# Substitutions in an antibody Fv against an iron-molybdenum cofactor biosynthesis domain

The target was a dinitrogenase iron-molybdenum cofactor biosynthesis domain-containing protein from Desulfurobacteriaceae, possibly just one domain of it. The site was a mostly helical surface with adjoining loops.

Target sequence: MKIAVPVTEDKRETEVTEFGRAPFFAIIEENNVRFVKNPGSEASSGAGVKASQFIINEGVEKVILKKPAGPHASSALEQAGIKVEIREGLKTLNEIF

Starting Fv: VH: QVQLQQSGPRLVRPSQTLSLTCAISGDSVSARLSIWSWIRQSPSRGLEWLGRTLYGTSWKNYYAVSVKSRITVNPDTSRNQFTLQLNSVTPEDTALYYCARGNPELSFLGGLDYWGQGTLVTVSS VL: QSALTQPASVSGSPGQSITISCTGTSSDIGAIDLVSWYQQHPDKAPKVLLYDVSKRASGVSSRFSGSKSGNTASLTISGLQAEDQADYHCSSSASPDELVFGGGTKLTVL

Numbering is sequential along each chain and follows no antibody scheme. At the outset, VH covered target Gln53, Ile56, Ala76 and Glu78 through Gly81. VL met target Ser45, Gly46, Val49, Lys50, Pro71, His72 and Ser75, and both chains reached Gln79. All structures and binding effects described here were computed, not measured.

## VL Ser95Thr

VL Ser95, in CDR-L3, only grazed target His72. With threonine in its place, the complex was predicted to be more stable, and this variant became the working design.

Threonine was just as peripheral, but VH Phe108 gained contacts with target Gln53 and Ala80, and VH Leu109 with Ala76. Any benefit was probably indirect.

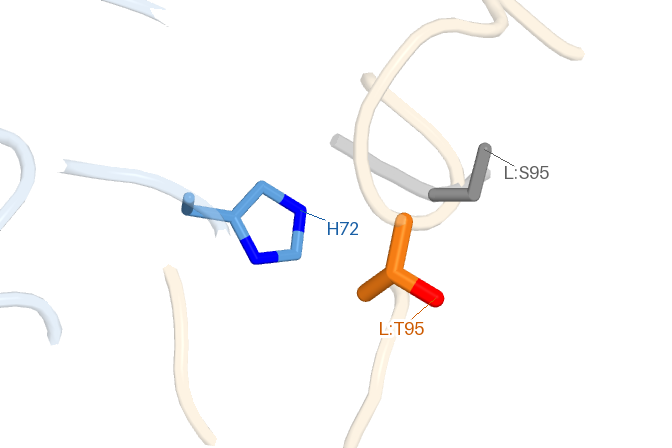
VL Ser95Thr beside target His72, with the old side chain gray, the new one orange and the target blue. Dashes in these pictures mark polar contacts in a single prediction; some don't hold up in repeat predictions, and the text doesn't count them.

## VH Leu109Gln

VH Leu109, in CDR-H3, rested against target Ala76. Under Leu109Gln, predicted affinity fell sharply, and leucine stayed.

The variant could not be placed reliably on the target, so its contacts are unknown. A polar amide may be a poor substitute for a hydrocarbon beside alanine's methyl group.

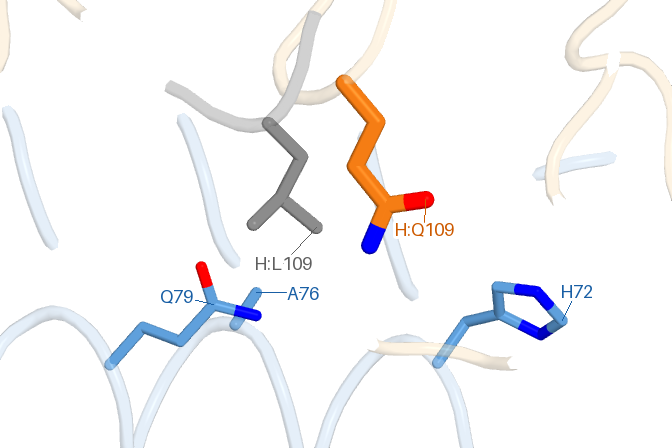
VH Leu109Gln with target His72, Ala76 and Gln79.

## VH Pro104Leu

VH Pro104, in CDR-H3, made a backbone hydrogen bond to target Gln53. The leucine variant's modelled affinity appeared higher than the working design's, and it was carried forward.

Leucine kept that bond and packed against target Gln79 and Ala80, while VH Arg32 gained a bond to the Ala80 backbone. The longer nonpolar side chain probably covered surface beyond proline's reach, outweighing some packing lost nearby.

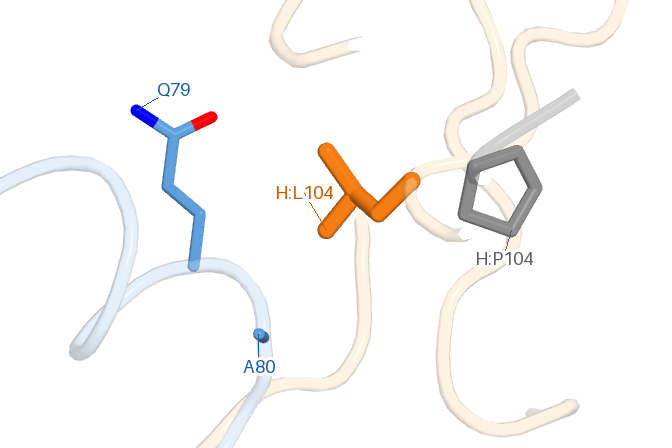
VH Pro104Leu with target Gln79 and Ala80.

## VH Leu54Val

VH Leu54, in CDR-H2, lay against target Gln79. Valine in this part of the binding region was predicted to favor binding, and it was kept.

Valine still packed against Gln79, and VL Ser93 gained a hydrogen bond to target His72. A compact, branched side chain may fit better here, though the contacts do not settle the reason.

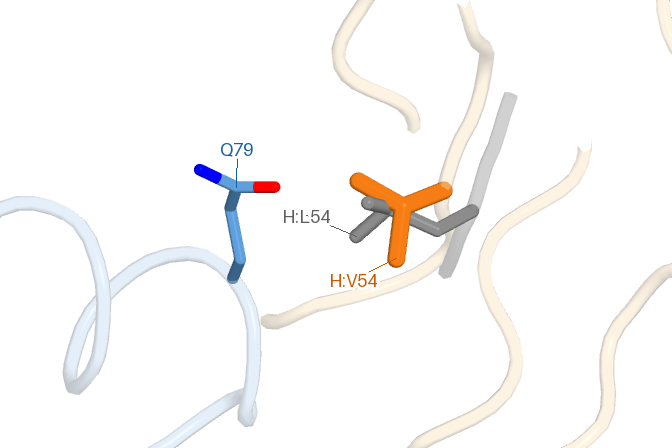
VH Leu54Val with target Gln79.

## VH Lys60Asn

VH Lys60, in CDR-H2, lay along target Glu78 and formed a salt bridge with it. Once it became asparagine, the Fv was expected to grip far more loosely, so lysine was retained.

Asparagine merely brushed target Glu78 and Gln79. Being short and neutral, it could replace neither lysine's reach nor its charge, which likely explains the drop.

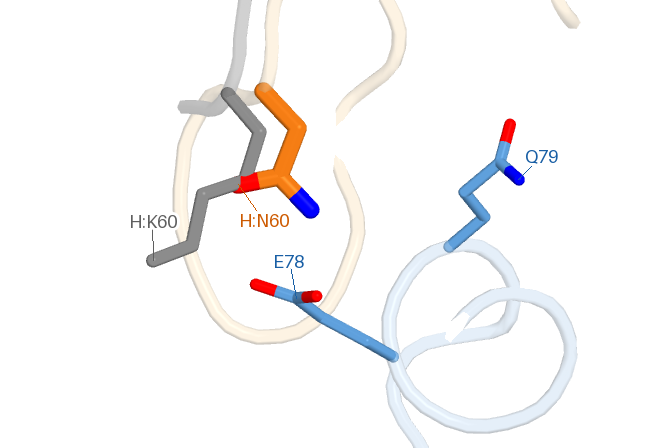
VH Lys60Asn with target Glu78 and Gln79.

## VH Phe108His

VH Phe108, in CDR-H3, sat against target Ser75 and Ala76. Given histidine instead, the complex was computed to be about as stable as before, and the working design was unchanged.

Histidine covered the same residues, suggesting that a smaller, more polar ring can serve on this stretch of helix.

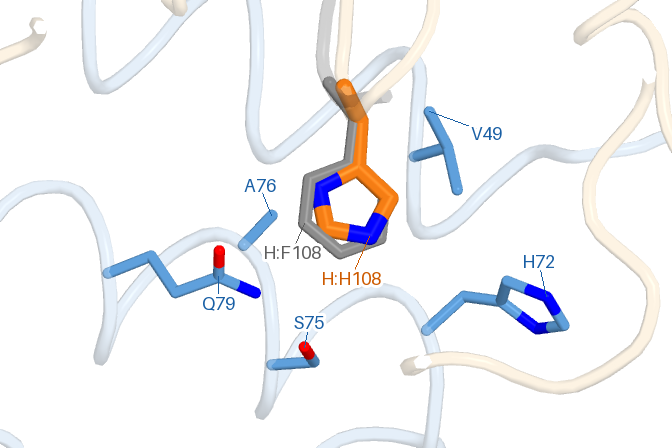
VH Phe108His with target Val49, His72, Ser75, Ala76 and Gln79.

## VH Phe108Tyr

The same phenylalanine, on target Ser75 and Ala76, was next replaced by tyrosine. Predicted affinity held roughly steady, and phenylalanine stayed.

Tyrosine kept the packing, reached target Val49, and hydrogen-bonded to Ser75 and, through its backbone, Gln53. However, VL Ser93 and Pro96 lost their bonds to target His72 and Ser75, respectively, so gains and losses may have cancelled.

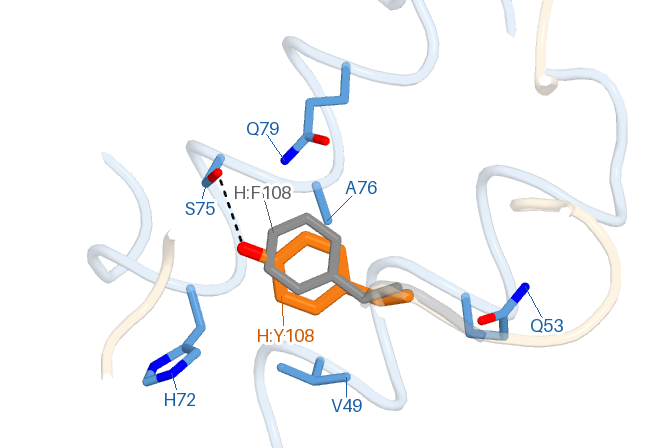
VH Phe108Tyr with target Val49, Gln53, Ser75, Ala76 and their neighbors.

## VH Arg32Val

VH Arg32, in CDR-H1, hydrogen-bonded to the backbone of target Ala80. The valine variant's computed affinity came out lower than the working design's, and it was set aside.

Valine made only glancing contact with Ala80. Its short side chain has no hydrogen-bond donor, and losing that bond was the likely cost.

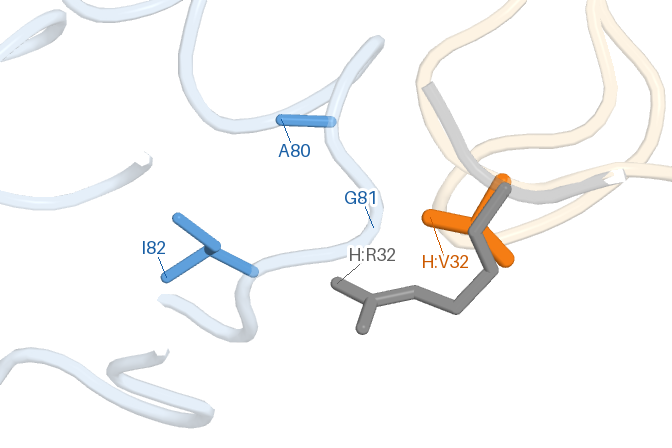
VH Arg32Val with target Ala80, Gly81 and Ile82.

## VL Ala31Asp

VL Ala31, in CDR-L1, shared a backbone-to-backbone hydrogen bond with target Gly46. Aspartate here had an essentially neutral influence on predicted binding and was not adopted.

The bond persisted. Because it uses only main-chain atoms, the side chain probably mattered little.

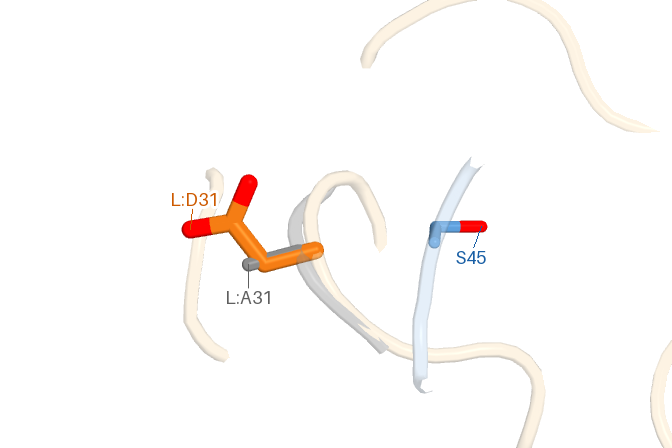
VL Ala31Asp with target Ser45.

## VH Val54Gln

VH Val54 packed against target Gln79. Once glutamine replaced it, the modelled grip was much weaker, and valine remained.

Glutamine still lay against Gln79 and even bonded to its backbone, but VH Lys60 lost its packing against target Glu78. The new bond may not have repaid the cost of stripping water from an amide and disturbing a neighbor. Together with the leucine result, this suggested a preference for a small nonpolar residue.

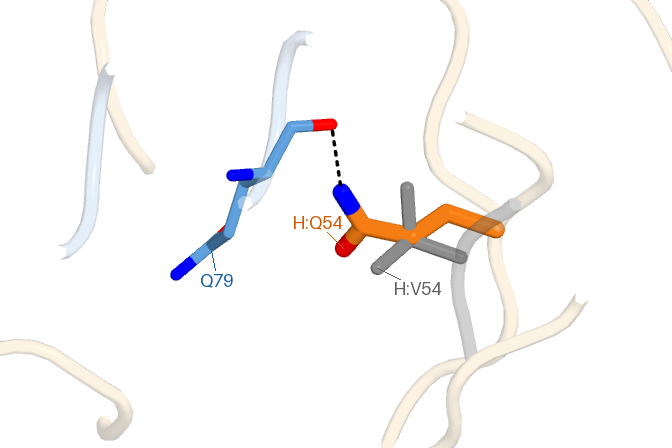
VH Val54Gln with target Gln79.

## VH Gly56Ala

VH Gly56, in CDR-H2, skimmed target Glu78, Gln79 and Gly81. With alanine there, the complex was predicted to be about equally stable, so glycine stayed.

Alanine packed against target Ala80, while VH Leu33, Val54 and Thr57 lost contacts. The added methyl group seems to have redistributed the packing without improving it.

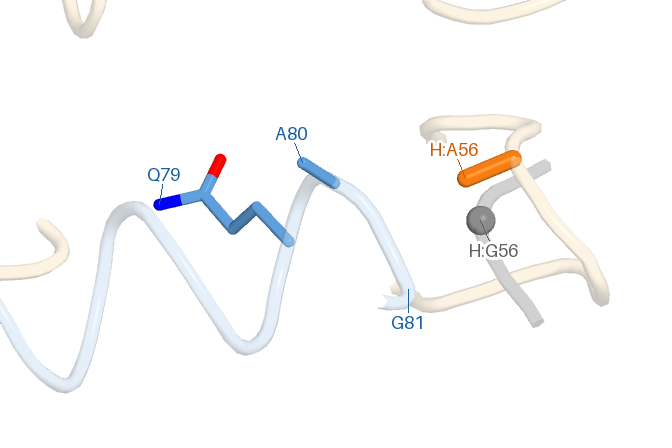
VH Gly56Ala with target Gln79, Ala80 and Gly81, the old binder superimposed on the new pose.

## VH Arg32Tyr

Tyrosine was substituted for VH Arg32, the partner of the target's Ala80 backbone. Under this substitution, predicted affinity went down, and arginine was kept.

Tyrosine found no lasting contact with the target, and the salt bridge from VH Lys60 to target Glu78 disappeared. As with valine, the replacement apparently could not reproduce arginine's long, flexible reach to the backbone.

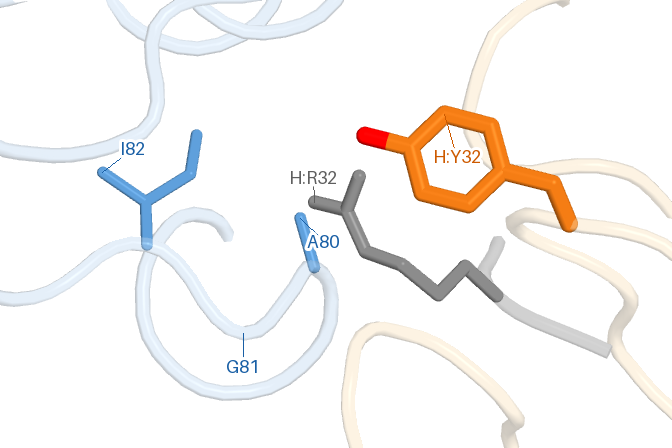
VH Arg32Tyr with target Ala80, Gly81 and Ile82.

## VL Ile32Phe

VL Ile32, in CDR-L1, leaned on target His72. The phenylalanine variant's modelled affinity looked much like the working design's, and isoleucine remained.

The ring spread over target Gly46, Val49 and His72, while VL Pro96 lost its backbone bond to target Ser75. There seemed to be room for a larger hydrophobic group, but no net reward.

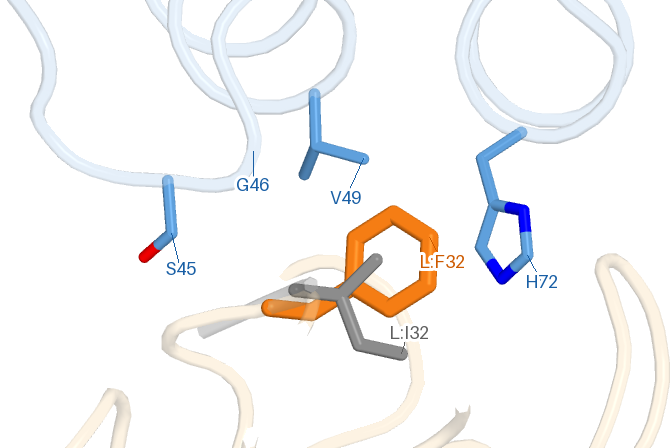
VL Ile32Phe with target Ser45, Gly46, Val49 and His72.

## VH Glu105Lys

VH Glu105, in CDR-H3, bonded through its backbone to target Gln53. Lysine at this position favored binding in the prediction and entered the working design.

The backbone now bonded to target Asn57 as well as Gln53. No salt bridge appeared, so the charge reversal may have acted through loop positioning or longer-range electrostatics.

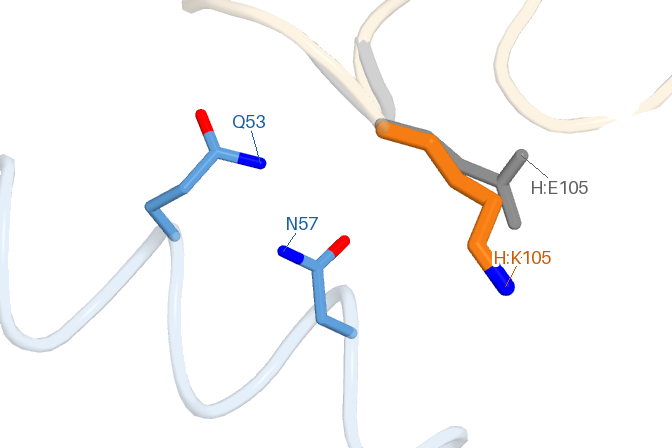
VH Glu105Lys with target Gln53 and Asn57.

## VL Ser93Arg

VL Ser93, in CDR-L3, was by now only in marginal contact with target His72. Once it became arginine, the Fv was expected to hold the target more loosely, and the variant was dropped.

Arginine packed against His72, but VH Thr57 lost its main-chain bond to target Glu78. The extra bulk may have shifted the Fv on the helix.

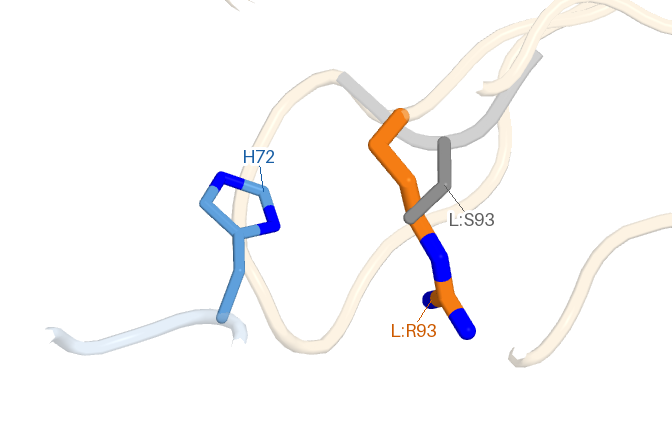
VL Ser93Arg with target His72.

## VL Pro96Ile

VL Pro96, in CDR-L3, nestled against target Pro71 and His72. With isoleucine instead, the computed complex was less stable, so proline stayed.

Isoleucine retained only His72, and CDR-L1 lost contacts with target Ser45, Gly46 and Val49. Proline's rigid ring probably helped seat the neighboring VL loop as well as its own.

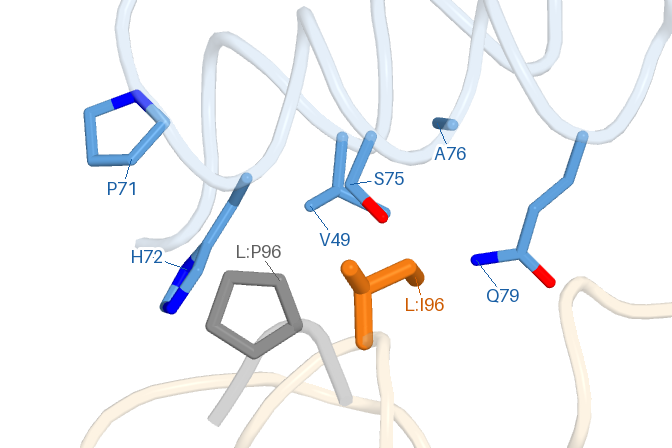
VL Pro96Ile with target Pro71, His72 and surrounding residues.

## VH Leu109Lys

VH Leu109 at this stage only brushed target Gln79. Under Leu109Lys, predicted affinity declined, and leucine was retained.

Lysine grazed target His72, Ser75 and Gln79 without finding a charged partner. The contacts explain little, but the glutamine and lysine results together suggest a need for hydrophobicity, perhaps to support CDR-H3 itself.

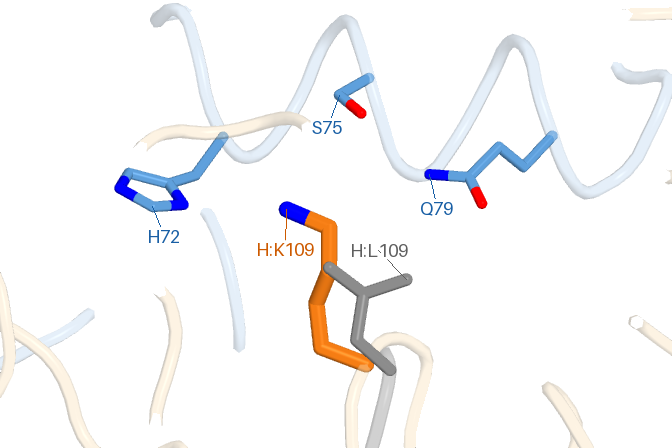
VH Leu109Lys with target His72, Ser75 and Gln79.

## VL Thr95Ser

VL Thr95, at the fringe of target His72, was returned to serine. The variant's predicted affinity seemed about the same as the working design's, and threonine stayed.

Serine made the same faint contact, with no changes elsewhere. Threonine's earlier advantage may have depended on surroundings that later substitutions altered.

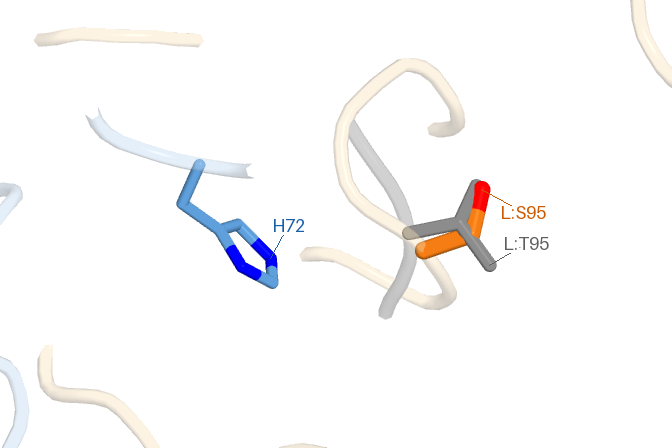
VL Thr95Ser with target His72.

## The resulting design and what the target wants

The best design combined VH Leu54Val/Pro104Leu/Glu105Lys with VL Ser95Thr. Its predicted binding was far better than that of the starting Fv, and its interface was modelled with confidence.

Final Fv: VH: QVQLQQSGPRLVRPSQTLSLTCAISGDSVSARLSIWSWIRQSPSRGLEWLGRTVYGTSWKNYYAVSVKSRITVNPDTSRNQFTLQLNSVTPEDTALYYCARGNLKLSFLGGLDYWGQGTLVTVSS VL: QSALTQPASVSGSPGQSITISCTGTSSDIGAIDLVSWYQQHPDKAPKVLLYDVSKRASGVSSRFSGSKSGNTASLTISGLQAEDQADYHCSSSATPDELVFGGGTKLTVL

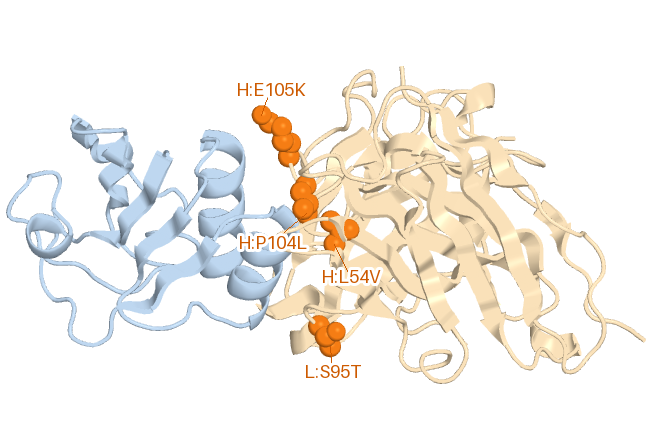
The whole final complex, with the target pale blue, the Fv pale orange and the side chains that differ from the start as orange spheres.

The predictions favor a binder centered on the helix end at target Glu78 to Ala80. There they prefer nonpolar packing of suitable size, with a compact valine at VH 54 and a longer leucine at VH 104. Alongside, they favor long basic side chains: VH Lys60 to pair with target Glu78, and VH Arg32 to reach the target's Ala80 backbone. VH Leu33, Arg52 and Tyr62 also contacted this patch but were never varied.

In CDR-H3, the predictions favor lysine over glutamate at VH 105, where the backbone meets target Gln53 and Asn57, and a hydrophobic residue at VH 109. Phenylalanine, histidine and tyrosine served about equally at VH 108. On VL, they favor Pro96 against target Pro71 and His72 and a small residue at position 93, with some latitude at 31, 32 and, in the final setting, 95. The salt bridge from VL Asp33 to target Lys50 went untested.

The predictions argue against polar side chains at VH 54 or 109, giving up the basic residues at VH 32 or 60, adding bulk at VL 93, and replacing the proline at VL 96. An added contact was no guarantee of better predicted binding, since it often came with a loss elsewhere in the interface.